# A nanobody against a metagenomic peptidase

An isoleucine on one of the target's strands lies where side chains from the nanobody's framework and CDR2 meet, with glutamates and a glutamine nearby. The target is a peptidase found in metagenomes, possibly a single domain of it.

Target sequence: MINPTGGNVRRDAHGLGYFGSPREKMENGRIKRYRHRGRDYVCIPGQEVYIPFTAIPIRRKNPCEGYHGVIFRGRGIVGTLFYVQIEDSIINTELKEGDVIGIAEDISKKYEGVIPHVHYQIDKIDPELLISIYRMLRGRI

Starting nanobody: EVQLVESGGGVVQPGGSLRLSCVASRITSNTRVMAWYRQTPGNQRDWLATINKDYWKFYADSVKGRFTVSRDNAKNTVYLQMNSLRPEDTALYYCRDFNSQYWGQGTLVTVSS

Predicted complex (target, then binder):
């Protein structure tokens, strides 16, 4: 799979953009700690965003007010991209790895200290795919 | 090297219209992703609109419904039609070529009575 923006992994005042990086938020006056659920790639607002692997965009999923996203499925994976505007015409159409899925938005306008980025998340993985990957890694010795 | 020249800026009253132009000097025209931004003093550039090679058009929420991006590949030109202008639209306007990541020099728009 490819980098959807070509940018570096996010690093800003709110932490690293890697999956599992520590995060904090205020909830009911208390600090709640959690882990990042995806991978954030730095973007330039208005740039084209590319689908990371051959898949079908199946529906919109908006992360917050004023910002957009898309769920896509293929190759035994269900993935999500946030902070991307899409055309309705791509829904239910197969996109090849590296095809344009949409245009990067500017999430830095919503949250102070956040740099512009696209959030990439894997929601579901076929167990057979995971088993095959694990067997390949163990077989390298 | 691609050079980008913005033009069409000026002084206009609230509710008025302007059309900005961005001319690229060295075009492989039909593969380019072109975008418009604006900047006020002391602030970073704000993305406004993008047009891709397939004439897909995308807009920031702040200008959706008021601004229209378009292109004329035969003239190597991208346009920003700005309608219903407001004082907060006063800024230096830039175009950008994403294929080569070049910026233009900017054209000033002033909206005031």
């Amino acid at each position: 799979m490819i980098n959807p923006t070509g940018g570096n992994v996010r690093r800003d005042a709110h932490g690293l953009g890697y999956f599992g990086s520590p995060r904090e938020k205020m909830e009911n006056g208390r600090i709640k700690r959690y882990r990042h659920r995806g991978r954030d790639y730095v973007c330039i607002p208005g740039q084209e965003v590319y689908i990371p692997f051959t898949a079908i965009p199946i529906r919109r999923k908006n992360p917050c007010e004023g910002y957009h996203g898309v769920i896509f499925r293929g190759r035994g994976i269900v993935g999500t991209l946030f902070y991307v505007q899409i055309e309705d015409s791509i829904i239910n159409t197969e996109l090849k790895e590296g095809d344009v899925i949409g245009i990067a938005e500017d999430i830095s306008k919503k949250y102070e200290g956040v740099i512009p980025h696209v959030h990439y998340q894997i929601d579901k993985i076929d167990p057979e795919l995971l088993i095959s990957i694990y067997r390949m890694l163990r077989g390298r010795i | 090297e691609v050079q980008l020249v913005e033009s069409g800026g000026g002084v206009v009253q609230p509710g008025g219209s302007l059309r900005l132009s961005c001319v690229a000097s060295r075009i492989t025209s039909n593969t380019r992703v072109m975008a418009w931004y604006r900047q006020t003093p002391g602030n970073q550039r704000d993305w406004l609109a993008t047009i891709n090679k397939d004439y897909w058009k995308f807009y920031a929420d702040s200008v959706k419904g008021r601004f229209t991006v378009s292109r004329d590949n035969a003239k190597n030109t991208v346009y920003l039609q700005m309608n219903s202008l407001r004082p907060e639209d006063t800024a230096l306007y830039y175009c950008r070529d994403f294929n080569s990541q070049y910026w233009g020099q900017g054209t000033l728009v002033t909206v005031s009575s």

The structures here are models, and every statement about binding is a prediction drawn from them, not a measurement. Residues are numbered sequentially along each chain, without an antibody numbering scheme.

That isoleucine is target I103, initially touched by binder W47, T50 and F58. Each variant is made from the running best and compared with it, beginning with the starting nanobody. All substitutions are in the binder.

## CDR3 and the aromatic residues of CDR2

What does N99D do in CDR3?

Prediction: The variant binds more tightly. Neither the asparagine nor the aspartate keeps a steady contact with the target, so the contacts do not explain the gain. N99D is carried forward.

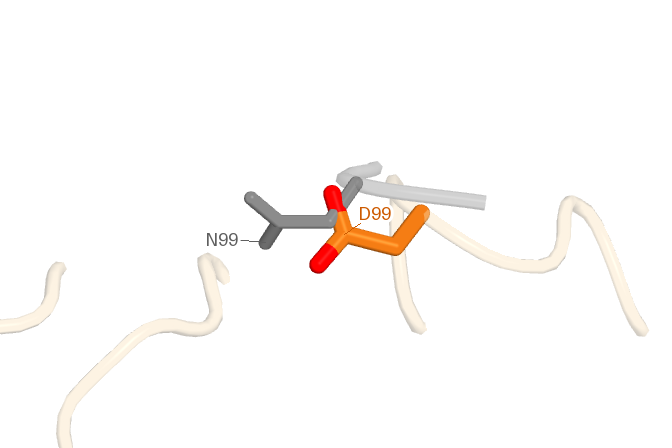
N99D is shown with no target residue near enough to draw; in the close-ups, old side chains are gray, new ones orange and target residues blue. Only one of the repeated predictions is pictured each time, with dashes for its possible hydrogen bonds; some don't hold up in repeat predictions, and the text doesn't count them.

How does W56F/F98N, spanning CDR2 and CDR3, fare?

Prediction: Affinity decreases. Binder W56 rests against target E87 and I90, while the smaller F56 reaches only E87. Binder F98 lies on target I44, G46 and Q47; N98 keeps Q47 and hydrogen-bonds to the G46 backbone but gives up I44. Binder D61 also leaves target G66. Lost hydrophobic contact may outweigh the new bond, though neither substitution can be blamed individually.

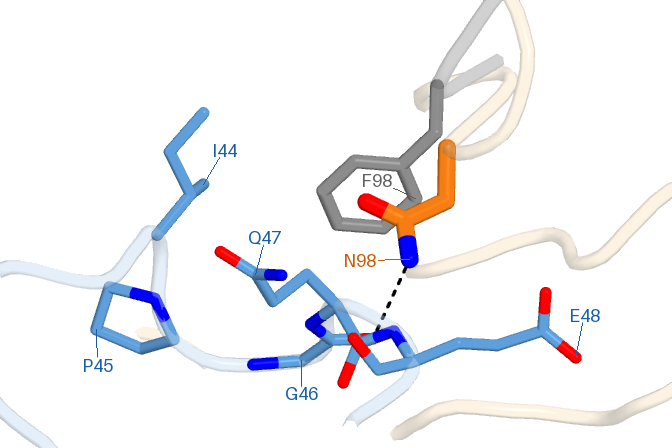
F98N is shown beside target I44, P45, G46, Q47 and E48.

What happens with W56F/F58A, both in CDR2?

Prediction: The variant is far less likely to bind. Binder F58 covers target Q85, I86, E87 and I103. With both side chains smaller, the nanobody shifts: A58 meets target G46, and F56 moves from E87 and I90 to E48 and I103. Binder Y37 loses its hydrogen bond to the target P45 backbone, which binder W47 and T50 now bond instead. The original rings may help hold this design in position.

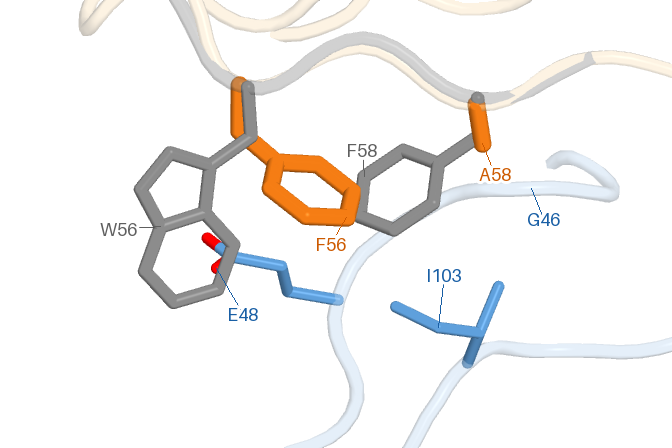
W56F/F58A is shown near target G46, E48 and I103, with the old binder laid onto the new pose.

What about F58A alone?

Prediction: Binding is much weaker. The model cannot place this variant reliably, so there are no new contacts to interpret. In this sequence, the ring spanning target Q85 to E87 and I103 appears to be an important support.

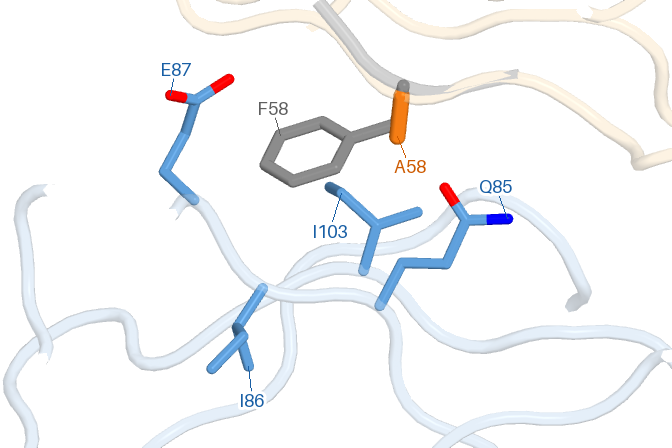
F58A is shown by target Q85, I86, E87 and I103, with the variant laid onto the earlier design's pose.

## Around target E48 and I103

What follows from V33S/N52T, in CDR1 and CDR2?

Prediction: Affinity increases. Binder V33 simply lies against target E48, whereas S33 keeps that contact and adds a hydrogen bond. Binder N52 only grazes E48 in the running best, and T52 brushes target I103 instead. A hydroxyl plausibly suits the glutamate better than valine's methyl groups do, but the gain belongs to the pair. Both are carried forward.

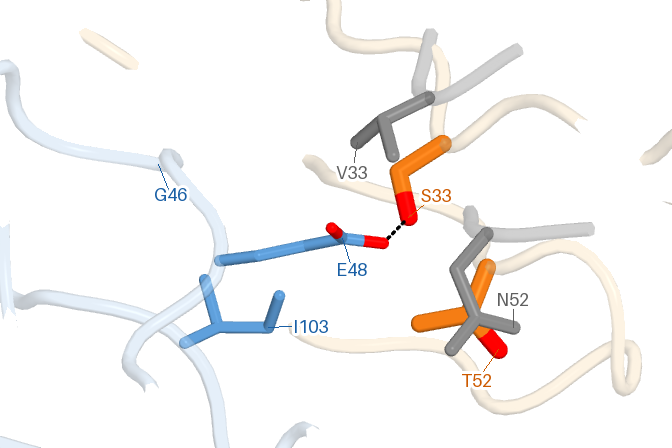
V33S/N52T is shown with target G46, E48 and I103.

What does F58A do with S33 and T52 in place?

Prediction: The nanobody binds more tightly. A58 retains target Q85 and I103 while releasing I86 and E87. Elsewhere, binder D46 gains contact with target K109, W47 with E105 and T50 with G46. The smaller side chain may let this version settle differently against the target. The same substitution is very costly in the earlier sequence, so its effect seems to depend on positions 33 and 52. F58A is carried forward.

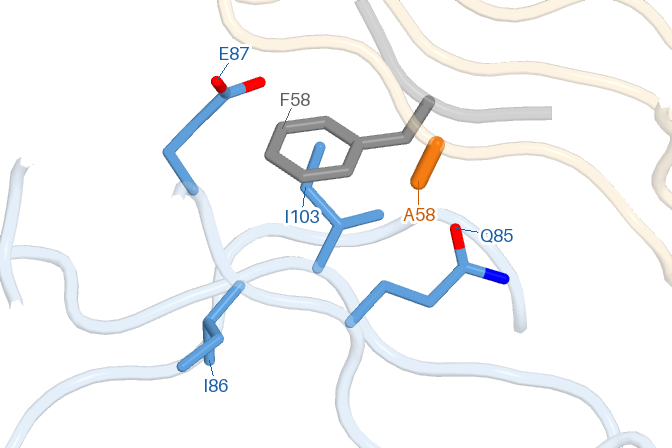
F58A is shown against target Q85, I86, E87 and I103.

How does K57W, next door in CDR2, compare?

Prediction: Affinity falls sharply. Binder K57 hydrogen-bonds through its backbone to target E87, which W57 hardly reaches. Binder W47 trades target E105 for I103, and T50 loses target G46. Tryptophan adds bulk and removes a positive charge near a glutamate, and either could unsettle the fit.

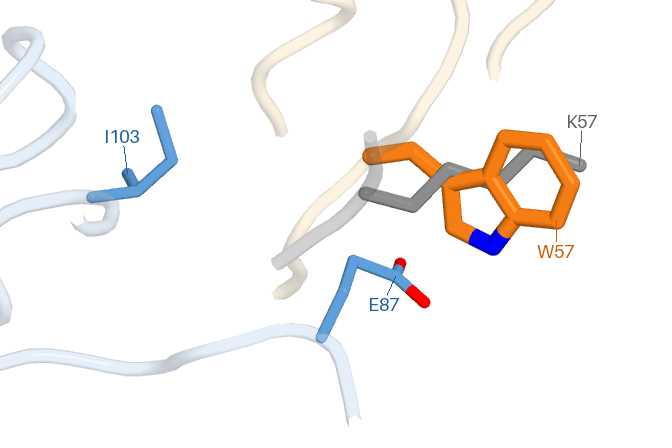
K57W is shown near target E87 and I103.

What is the effect of T52S in CDR2?

Prediction: The variant binds more weakly. In the running best, binder T52 sits against target I103, while S52 makes only a glancing contact with target E48. Serine lacks threonine's methyl group, which probably supplies the nonpolar contact with the isoleucine.

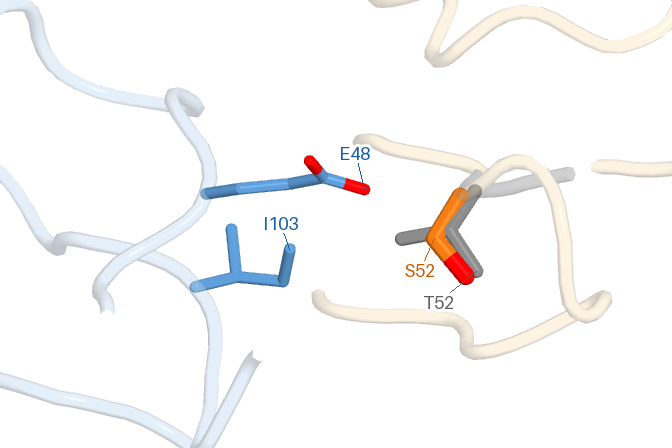
T52S is shown with target E48 and I103.

Where does S33Y in CDR1 lead?

Prediction: Binding is far less likely. Y33 touches target Q47 and E48 but lacks serine's hydrogen bond to E48. The nanobody shifts, separating binder D46 from target K109, W47 from E105 and T52 from I103. Tyrosine has a hydroxyl too, but its ring probably holds it too far out for this space.

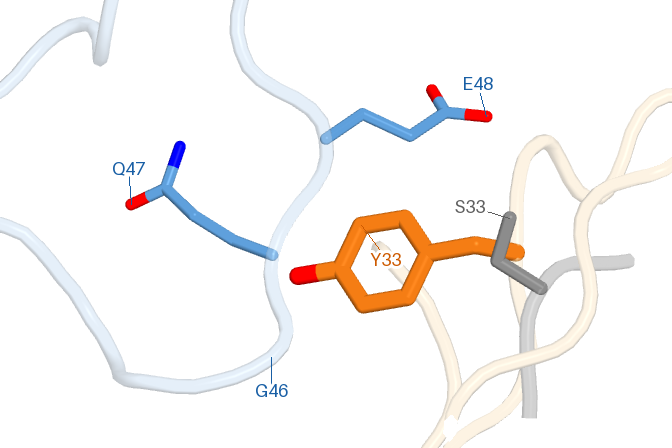
S33Y is shown beside target G46, Q47 and E48.

And T50Y, at the base of CDR2?

Prediction: Affinity drops steeply, and the model finds no trustworthy placement for the variant. Binder T50 nestles against target G46 and I103 and hydrogen-bonds to the G46 backbone. Such a close approach likely leaves no room for an aromatic ring.

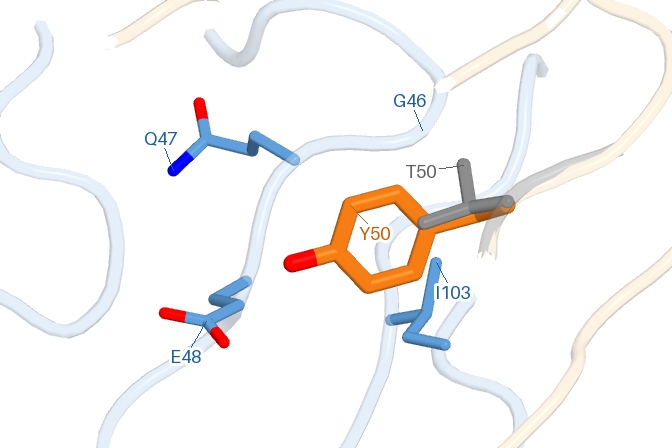
T50Y is shown near target G46, Q47, E48 and I103, with the variant laid onto the earlier design's pose.

## CDR2 along target Q85 to I90

What does Y59E change?

Prediction: The design binds worse. Both residues hydrogen-bond to target Q85 through their backbone, but binder T52 loses target I103. The added negative charge may be unwelcome near target E87, although the local contacts give no clear cause.

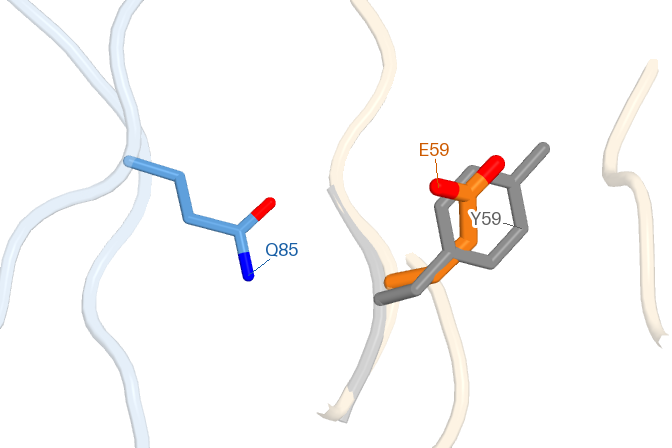
Y59E is shown with target Q85.

How does K57Y fare?

Prediction: Binding is much weaker. Y57 keeps the backbone hydrogen bond to target E87, yet binder S33 loses its close fit against target E48, and D46 against K109. Preserving that bond is evidently not enough. Like tryptophan, tyrosine removes the positive charge.

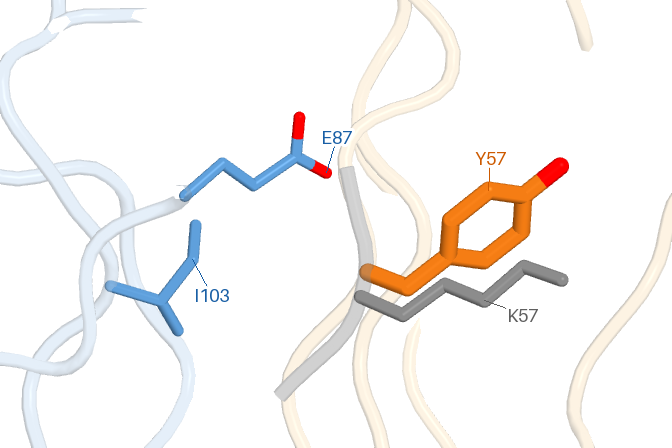
K57Y is shown near target E87 and I103.

What comes of Y55H?

Prediction: Affinity is about the same. Neither side chain touches the target consistently, which may be why the exchange matters little, even though neighboring binder W56 loses target G102. The running best keeps Y55.

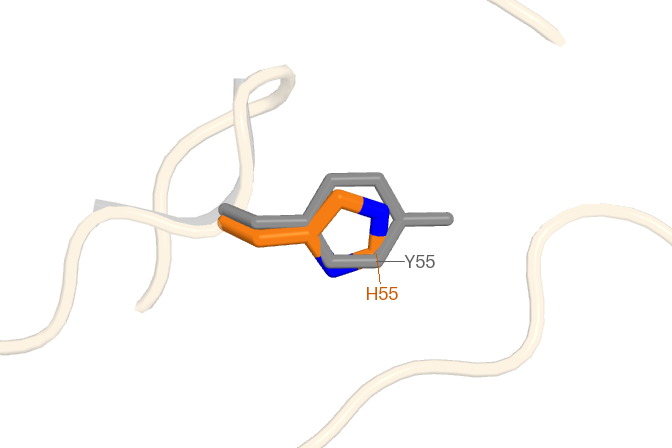
Y55H is shown with no target residue near enough to draw.

What does W56F do on its own?

Prediction: Binding is essentially unchanged. Binder W56 now lies across target E87, I90, V100, I101 and G102. F56 instead covers Q85, I86, E87 and I103, part of the surface F58 originally occupies. Binder K57 loses its backbone bond to target E87, and T50 its fit against target G46. The new ring contacts may offset those losses, unlike in the earlier paired variants with their different sequences. W56 stays.

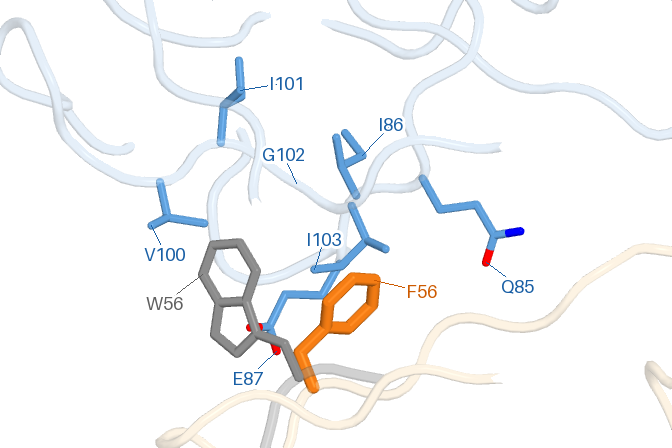
W56F is shown among target Q85, I86, E87, V100, I101, G102 and I103.

What is the result of K57E?

Prediction: The variant is much less likely to bind. The backbone bond to target E87 survives, while binder D46 loses contact with target K109. The charge reversal may repel E87. Loss of positive charge is common to all the replacements at 57, but lysine shows no salt bridge, so this explanation remains an inference.

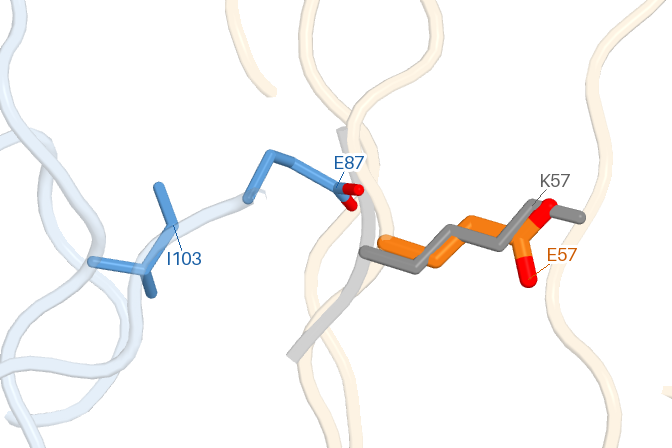
K57E is shown near target E87 and I103.

## What the target wants from a binder

The best design overall carries V33S/N52T/F58A/N99D. It is predicted to bind far more tightly than the starting nanobody, with a confidently modeled interface.

Final nanobody: EVQLVESGGGVVQPGGSLRLSCVASRITSNTRSMAWYRQTPGNQRDWLATITKDYWKAYADSVKGRFTVSRDNAKNTVYLQMNSLRPEDTALYYCRDFDSQYWGQGTLVTVSS

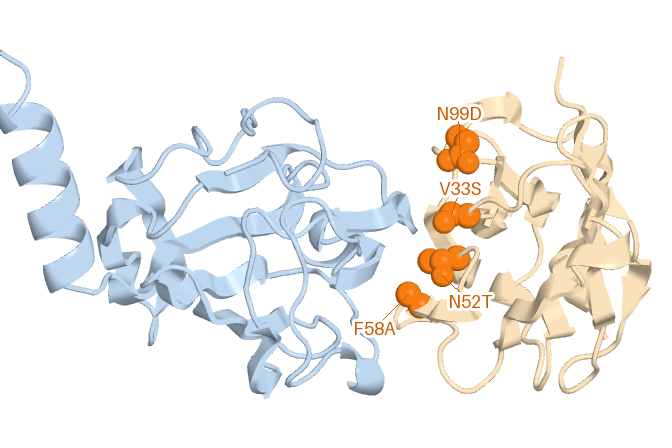
The final complex shows the target in pale blue, the binder in pale orange and the side chains that differ from the start as orange spheres.

The predictions favor small hydroxyl-bearing side chains at the center: binder S33 bonding to target E48, T50 fitting against target G46 and I103, and T52 reaching I103. Alanine is favored at binder 58 only with S33 and T52 present; the earlier sequence needs phenylalanine there.

Around this center, the models favor an aromatic ring at binder 56, lysine at 57, tyrosine at 59 and, for unexplained reasons, aspartate at 99. Binder F98 covers target I44 and is replaced only within a pair. Framework Y37 and W47 meet target P45, and D46 forms a salt bridge with target K109, though none of these is varied.

The predictions argue against tyrosine at binder 33 or 50, serine at 52, aromatic residues at 57, and glutamate at 57 or 59.